Researcher: The target is a bacterial ABM domain-containing protein, with this sequence: MIGVFVTFRYRDNFDERAVRKIADTARSKFEGMPGLRSKAFTLNPVKREATNFYVWESEDAAKAFFTDEVLARVTDLYGVRPSVEFVQIASLVENARR

The starting binder is a nanobody, numbered sequentially along its chain: EVQLVESGGGLVQPGGSLTLSCAASGFTVSTYYMAWYRQAPGKKRELVAAIATNGYTMYMDSVKGRFTISRDNAKNSVYLQMNSLRAEDTAVYYCARWDPEDSDDGSWGQGTLVTVSS

Predicted structure:
Amino acid sequence: MIGVFVTFRYRDNFDERAVRKIADTARSKFEGMPGLRSKAFTLNPVKREATNFYVWESEDAAKAFFTDEVLARVTDLYGVRPSVEFVQIASLVENARR
Amino acid sequence: EVQLVESGGGLVQPGGSLTLSCAASGFTVSTYYMAWYRQAPGKKRELVAAIATNGYTMYMDSVKGRFTISRDNAKNSVYLQMNSLRAEDTAVYYCARWDPEDSDDGSWGQGTLVTVSS
Repeated sequence: MIGVFVTFRYRDNFDERAVRKIADTARSKFEGMPGLRSKAFTLNPVKREATNFYVWESEDAAKAFFTDEVLARVTDLYGVRPSVEFVQIASLVENARR
Repeated sequence: EVQLVESGGGLVQPGGSLTLSCAASGFTVSTYYMAWYRQAPGKKRELVAAIATNGYTMYMDSVKGRFTISRDNAKNSVYLQMNSLRAEDTAVYYCARWDPEDSDDGSWGQGTLVTVSS
């Protein structure tokens, strides 16, 4: 499994309501996405950042999603270009009662 | 203007095959993450198969090994080959580009009905 951190770092142009709206409207686009185990849309108003965390079942699936074309469109949506960090997931605990 | 036209649906017996086609205009399919979705009556629309801009393909578990998504860049078209069809595959199938931006851009096609019935 591969984790991906996608971080949008704002300066004085952070708009918390706009970022929350992006998360709300984009939620359905990721539901049931093949190869994607989970995604968390996160925001930190103090740091003026949004960090979205993905868990992908394979490195191939993750890298196939994060192409220049997708990142350009995500940049247009959020208003800033994100940084993308791939990490190996050493262990993942999920409490399945949810 | 963005248009997607699905075709190839129909009535088929269990175990049968169909090929769905999606002809796109107003954009280049190879620059988008393209997907097939389906919606059965009373169910939410679900993503069935996807093809990334680099050609990598992905499938929901229940169709893996039975369905194949493909792309013909010269015809600006996406296809879904469906084999070993089951009653649970009965749905309206939609072709769409995956776009993280506003979804009111008209990316959805009209859909094509697939009915799997004995």

Modeller: All structures and binding effects here are computed predictions, not measurements.

Researcher: Quick sanity check on the binder replacements p.Tyr33Gly + p.Trp98Tyr: gain, loss, or wash?

Modeller: A large predicted loss. In the starting design, our baseline, CDR1's Tyr33 rests against target Phe65. CDR3's Trp98 contacts target Lys29, Phe30, Met33 and Phe65 and hydrogen-bonds to the Lys29 backbone. The variant has no reliable placement. Shrinking both side chains may leave this hydrophobic patch underfilled, but their effects can't be separated.

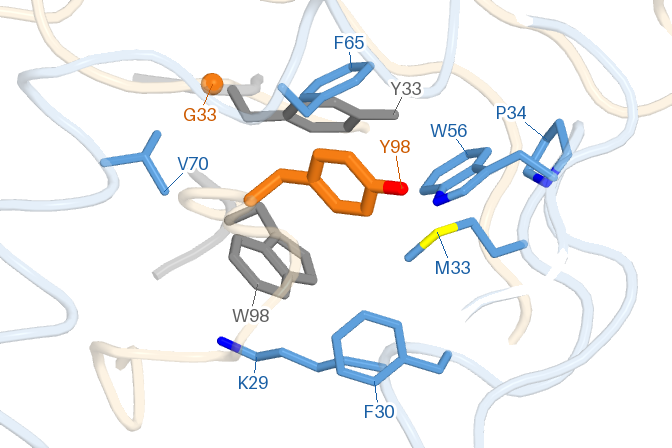
Close-up of p.Tyr33Gly + p.Trp98Tyr, with old side chains gray, new ones orange, and target residues including Lys29, Phe30, Met33 and Phe65 blue. Here and below, any dashes link polar atoms that lie close in one sampled model; the discussion ignores those that don't recur across predictions.

Researcher: p.Trp98Phe alone: keep or toss, binding-wise?

Modeller: Toss; predicted binding worsens sharply. Phenylalanine reaches the same target residues but lacks the indole NH for the hydrogen bond. The binder also shifts: its Asp99 trades a backbone hydrogen bond to target Lys29 for a salt bridge with target Arg73, which binder Pro100 stops touching.

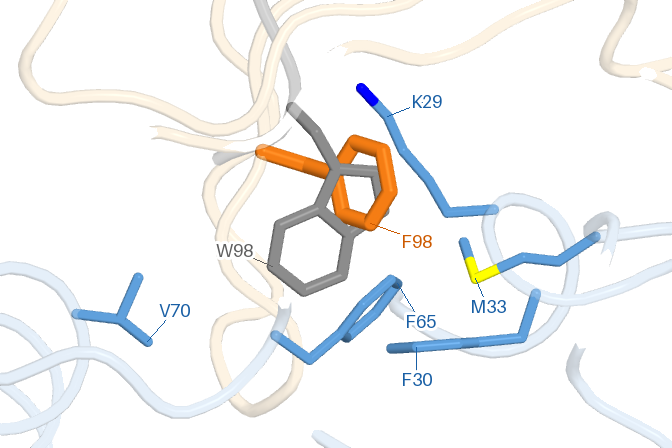
p.Trp98Phe with target Lys29, Phe30, Met33 and Phe65.

Researcher: Classify the effect of p.Tyr56Trp on affinity: enhancing, neutral, or detrimental?

Modeller: Detrimental, as modelled. Tyr56 in CDR2 lies against target Asp60, Ala61 and Ala64. Tryptophan loses Asp60, suggesting that the larger ring fits this helix less well. New polar contacts from binder Asp104 to target Ser28 and Lys29 don't compensate.

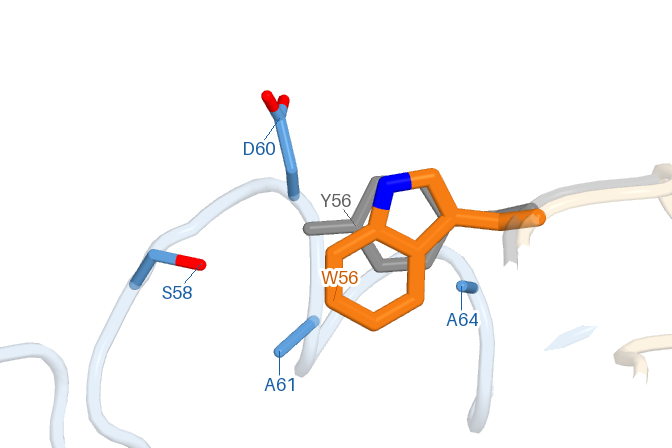
p.Tyr56Trp beside target Asp60, Ala61 and Ala64.

Researcher: Is p.Thr53His a gain, loss, or wash?

Modeller: A large computed loss. CDR2's Thr53 only grazes target Thr67 and Glu69, yet histidine leaves the binding arrangement uncertain. Those faint contacts don't explain so big a drop.

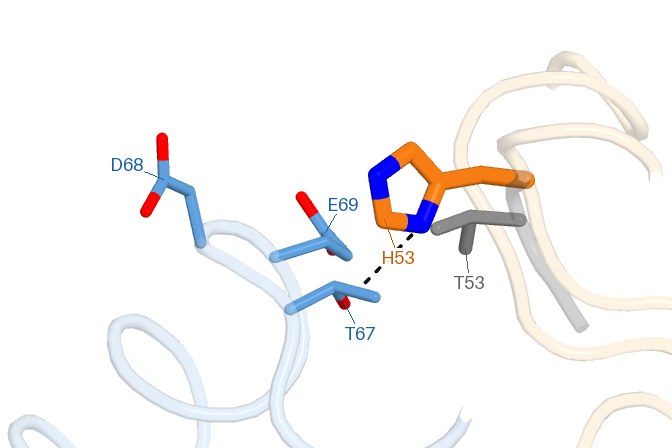
p.Thr53His near target Thr67, Asp68 and Glu69.

Researcher: Keep or toss p.Met58Val + p.Pro100Met?

Modeller: Toss; expected binding is much weaker. CDR2's Met58 normally meets target Pro34 and Ala61, while CDR3's Pro100 meets target Arg73 and Val74. No dependable complex emerges, and either replacement could be responsible.

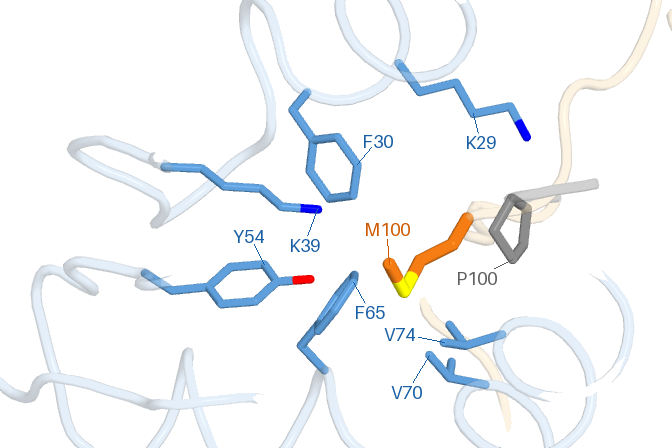
p.Pro100Met among target Phe30, Phe65, Val70 and Val74.

Researcher: How would you classify p.Pro100Ser?

Modeller: Strongly detrimental in the prediction, with no settled position for the binder. Proline offers a nonpolar ring to target Arg73 and Val74 and restricts the loop's backbone. Serine probably gives up both advantages.

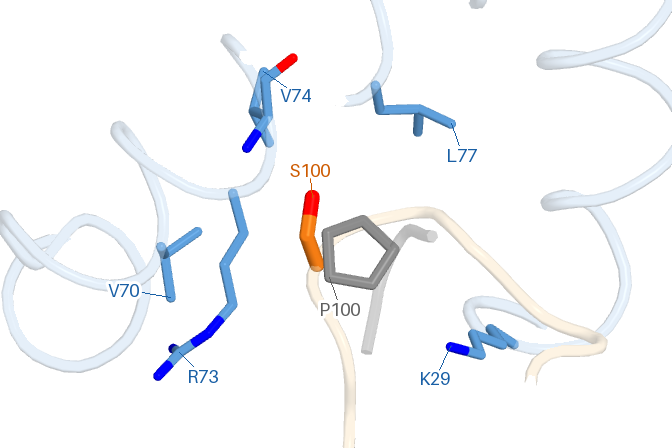
p.Pro100Ser with target Val70, Arg73 and Val74.

Researcher: Quick check on p.Asn54Ser + p.Tyr59Arg: gain, loss, or wash?

Modeller: A predicted loss. Both sit in CDR2. Asn54 rests on target Ala64, which the shorter serine scarcely reaches, and position 59 only brushes target Pro34 before and after. The reduced packing is a plausible cause, though it isn't isolated.

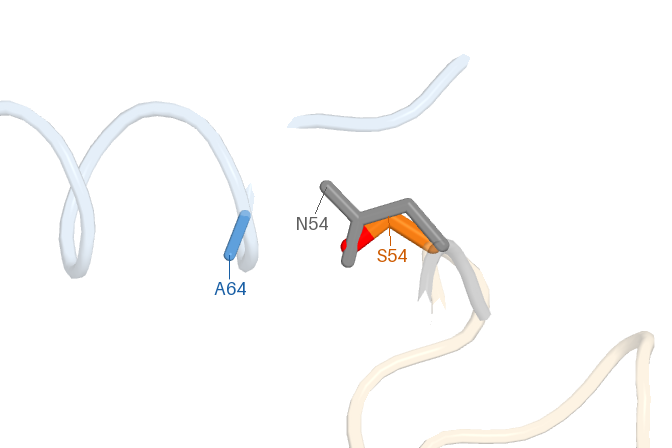
p.Asn54Ser beside target Ala64.

Researcher: p.Asn54Gln + p.Glu101Asp: keep or toss?

Modeller: Toss; modelled binding falls steeply, with no trustworthy pose. In the baseline, Asn54 touches target Ala64, and CDR3's Glu101 touches target Leu77 while sitting near the negative charge of target Asp76. Both replacements preserve chemistry but alter length, so reach may matter at one or both sites.

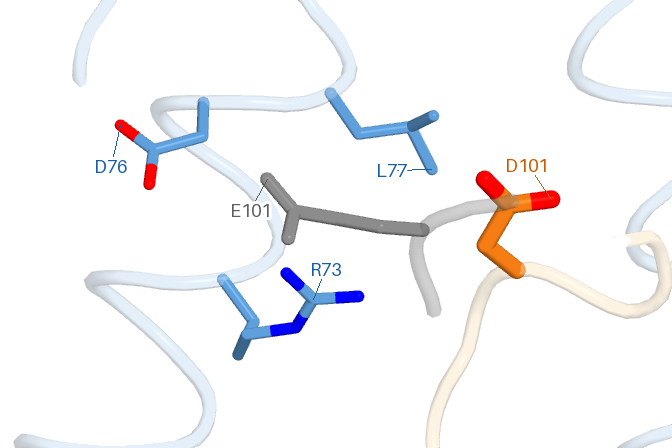
p.Glu101Asp with target Arg73, Asp76 and Leu77.

Researcher: Classify p.Tyr33Met + p.Glu101Gln: enhancing, neutral, or detrimental?

Modeller: Enhancing, by prediction, and this becomes the baseline. The binder's flexible Met33 keeps target Phe65 and also reaches the target's own Met33. Gln101 retains target Leu77 without putting a like charge beside Asp76. Either could help, even though binder Asp99 loses its backbone hydrogen bond to target Lys29 and binder Pro100 leaves target Val74.

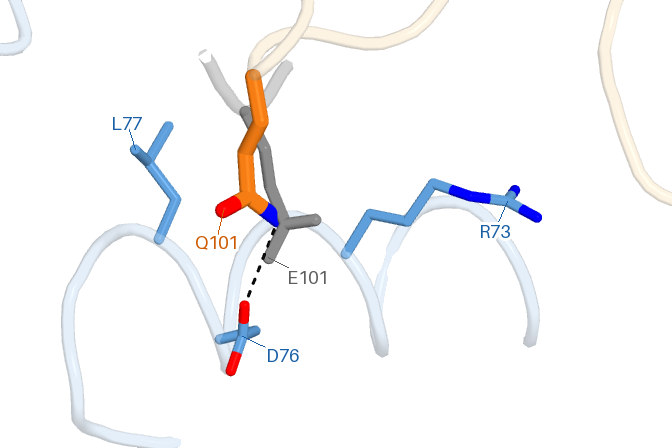
p.Glu101Gln near target Arg73, Asp76 and Leu77.

Researcher: Gain, loss, or wash for p.Thr53Ile?

Modeller: A computed gain, carried into the baseline. Where threonine skims target Thr67 and Glu69, isoleucine packs against both. Its branched hydrocarbon probably fits the carbon portions of these polar residues in a way that histidine's flat, polar ring cannot.

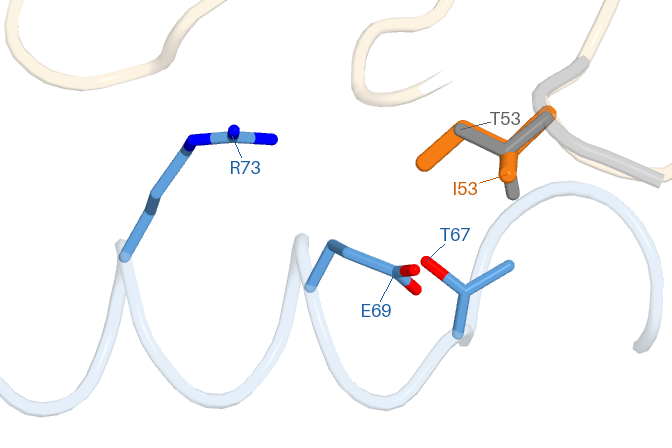
p.Thr53Ile with target Thr67, Glu69 and Arg73.

Researcher: p.Gln101Ala: keep or toss, binding-wise?

Modeller: Either; predicted binding is about the same, so the baseline retains Gln101. Alanine keeps target Leu77 and adds Arg73. Binder Asp99 gains a salt bridge to that arginine, and binder Pro100 reaches target Val70, but the added contacts bring no clear benefit.

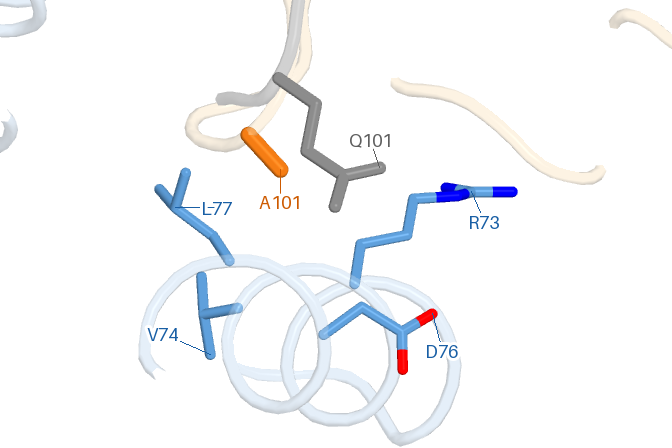
p.Gln101Ala among target Arg73, Val74, Asp76 and Leu77.

Researcher: Which class for p.Met33Tyr + p.Gln101Met?

Modeller: Strongly detrimental, as computed. The baseline's Met33 contacts target Phe65, and its Gln101 contacts target Leu77. The variant can't be placed with confidence, so the restored tyrosine, the new methionine or their combination could be at fault.

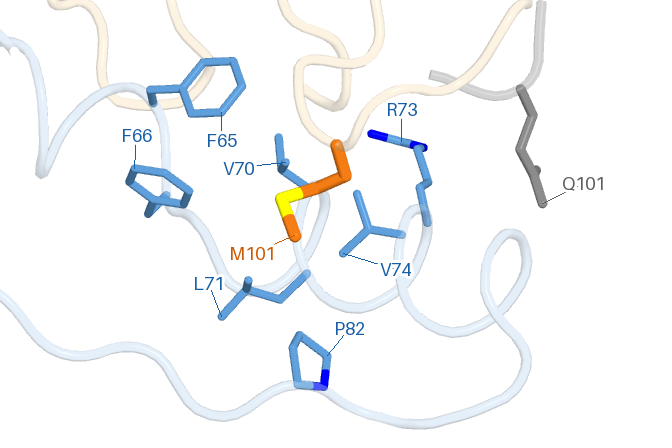
p.Gln101Met laid onto the earlier design's pose, with target Phe65, Val70, Arg73 and Val74.

Researcher: Quick sanity check on p.Gln101Ser: gain, loss, or wash?

Modeller: A predicted wash, leaving the baseline unchanged. Serine touches target Arg73 and Leu77, and binder Asp99 and Pro100 gain the same contacts as with alanine. Glutamine's long amide side chain seems dispensable.

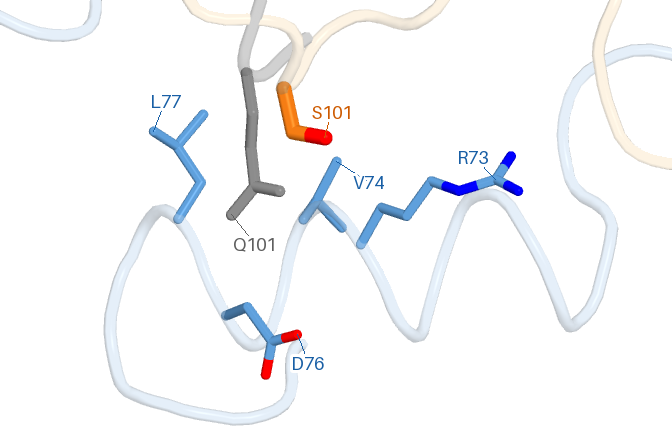
p.Gln101Ser beside target Arg73, Val74, Asp76 and Leu77.

Researcher: Keep or toss p.Tyr32Trp + p.Ile53His?

Modeller: Toss; expected binding worsens greatly. In CDR1, Trp32 keeps tyrosine's contact with target Arg73 and adds Glu69, while binder His53 loses that glutamate and retains target Thr67. Binder Asp99 gains the Arg73 salt bridge, but hydrogen bonds disappear from binder Thr31, Asp102 and Asp104 to target Arg73, Lys29 and Ser28, respectively. Histidine is suspect given its showing alone, though tryptophan may contribute.

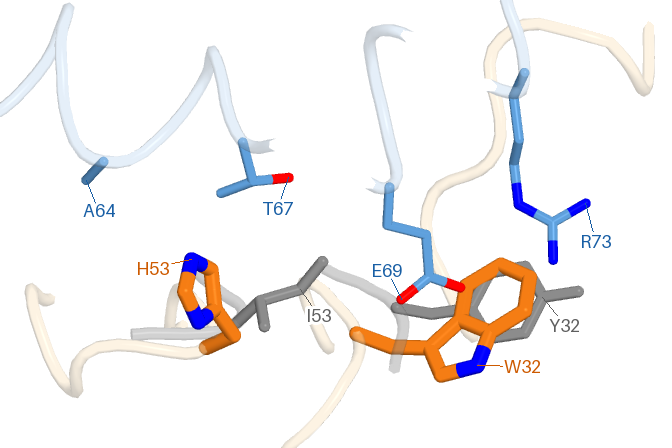
p.Tyr32Trp + p.Ile53His with target Thr67, Glu69 and Arg73.

Researcher: Is p.Met58Leu enhancing, neutral, or detrimental?

Modeller: Neutral in the prediction, so Met58 stays. Both side chains lean on target Pro34, in a loop, suggesting that a similarly sized hydrophobic residue serves equally well.

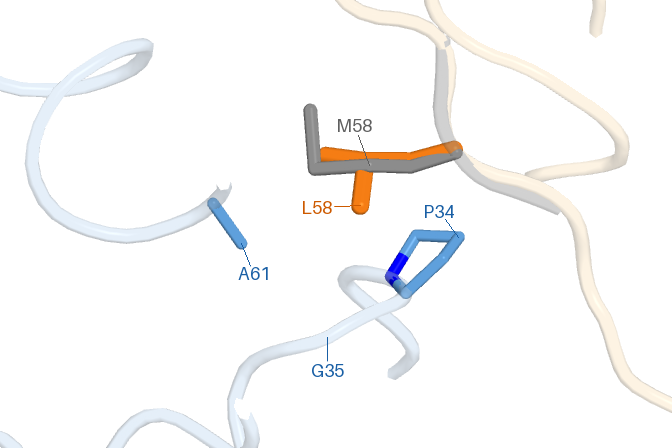
p.Met58Leu near target Pro34, Gly35 and Ala61.

Researcher: And p.Trp98Phe on this baseline: gain, loss, or wash?

Modeller: A modelled loss. Contacts with target Lys29, Phe30, Met33 and Phe65 persist, but the hydrogen bond to the Lys29 backbone goes. With no other contact changes apparent, this strengthens the inference that the indole NH matters.

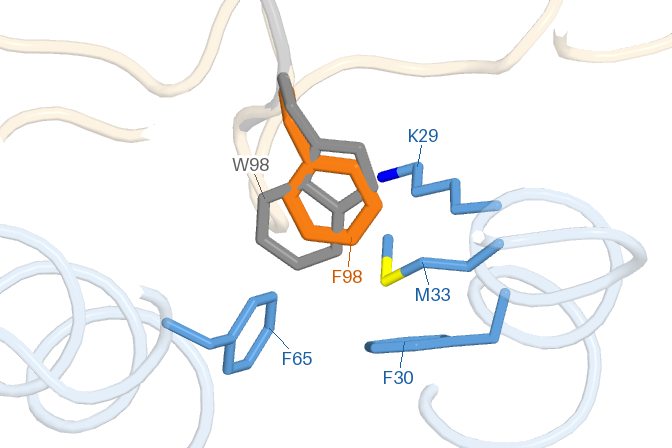
p.Trp98Phe among target Lys29, Phe30, Met33 and Phe65.

Researcher: p.Tyr56Ile: keep or toss?

Modeller: Toss; predicted binding is far weaker. Isoleucine holds target Ala64 but loses Asp60 and Ala61. It appears too short to cover the stretch of helix that tyrosine spans.

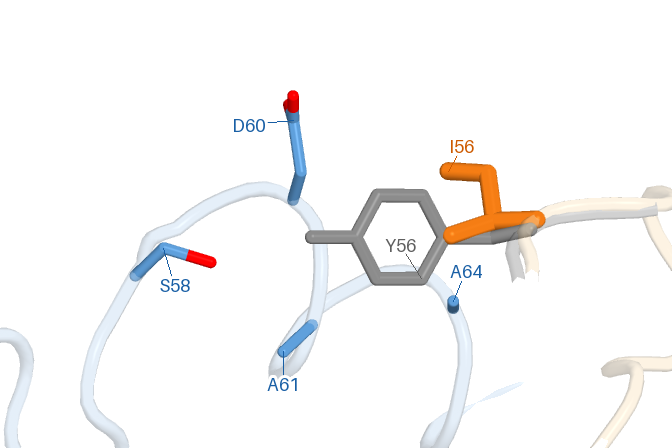
p.Tyr56Ile with target Asp60, Ala61 and Ala64.

Researcher: Classify the effect of p.Gln101Ala + p.Ser103Ile + p.Gly106Asp.

Modeller: Enhancing, as predicted, and these CDR3 replacements all enter the baseline. Ser103 hardly meets target Lys29, whereas Ile103 lies against target Thr25, Ala26 and Leu77. Ala101 keeps target Leu77 and adds Arg73 and Val74; position 106 has no persistent contact either way. Framework Leu47 reaches target Met33 and binder Asp99 forms the Arg73 salt bridge, while binder Asp104 loses its hydrogen bond to target Ser28. Isoleucine's added hydrophobic packing is an attractive explanation, since alanine alone is neutral, but no variant isolates it.

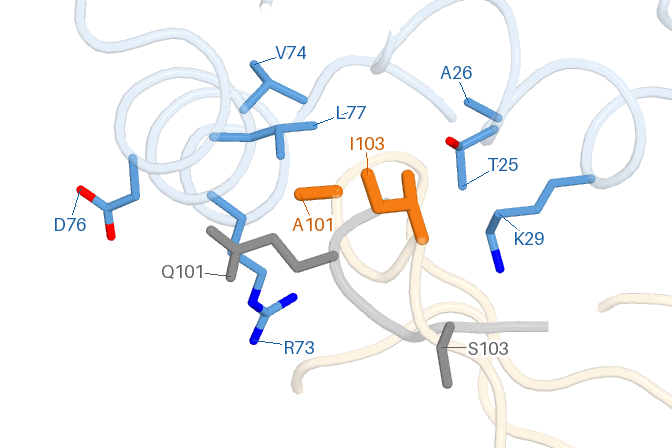
p.Gln101Ala + p.Ser103Ile with target Thr25, Ala26, Arg73, Val74 and Leu77.

Researcher: Quick check on p.Asn54Ala + p.Tyr56Val: gain, loss, or wash?

Modeller: A large computed loss. Ala54 gives up target Ala64, and Val56 keeps that residue but loses target Asp60 and Ala61. Binder Leu47 and Pro100 also part from target Met33 and Phe65, respectively. Shortening both side chains probably loosens CDR2's fit on the helix.

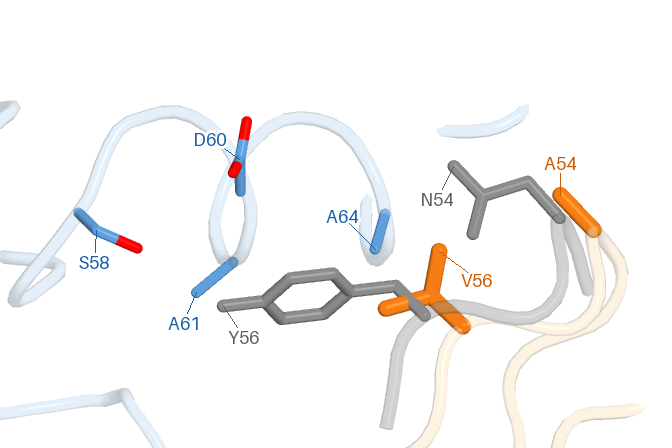
p.Asn54Ala + p.Tyr56Val beside target Asp60, Ala61 and Ala64.

Researcher: Which design comes out best overall?

Modeller: The one carrying p.Tyr33Met + p.Thr53Ile + p.Glu101Ala + p.Ser103Ile + p.Gly106Asp. It is predicted to be far better than the start, with a confidently modelled interface. Its sequence is: EVQLVESGGGLVQPGGSLTLSCAASGFTVSTYMMAWYRQAPGKKRELVAAIAINGYTMYMDSVKGRFTISRDNAKNSVYLQMNSLRAEDTAVYYCARWDPADIDDDSWGQGTLVTVSS

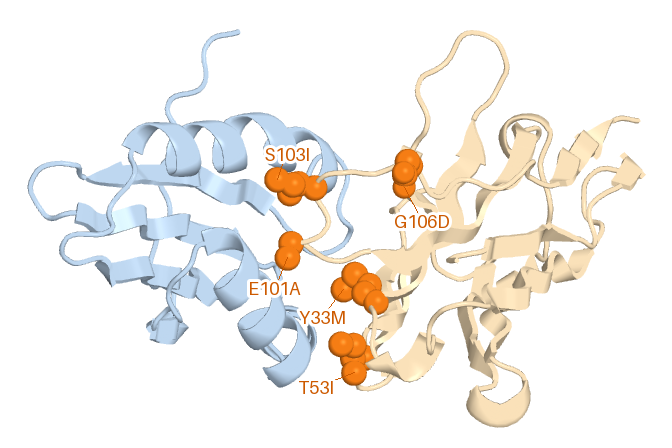
The whole final complex, with the target pale blue, the binder pale orange, and side chains that differ from the start as orange spheres.

Researcher: What does this target want from a binder?

Modeller: The predictions favor close packing across its largely helical face, supported by well-placed polar bonds. They prefer tryptophan at binder position 98, covering target Phe30, Met33 and Phe65 while bonding to the Lys29 backbone, with proline at 100. Methionine at binder position 33 shares that patch, although its benefit isn't isolated.

In CDR2, they favor Tyr56 spanning target Asp60, Ala61 and Ala64, Ile53 against target Thr67 and Glu69, and methionine or leucine at 58 against target Pro34. Retaining binder Asn54 looks prudent, though it only ever changes alongside another residue.

Around target Arg73, the best design keeps binder Thr31's backbone hydrogen bond and Tyr32's packing, and adds Asp99's salt bridge. Uncharged alanine, serine or glutamine suits binder position 101 near target Asp76, and hydrophobic Ile103 plausibly helps by extending the interface to target Thr25 and Ala26.

The predictions argue against phenylalanine at binder position 98, serine at 100, histidine at 53, and either tryptophan or a short branched side chain at 56. Negative charge at 101 is probably best avoided too.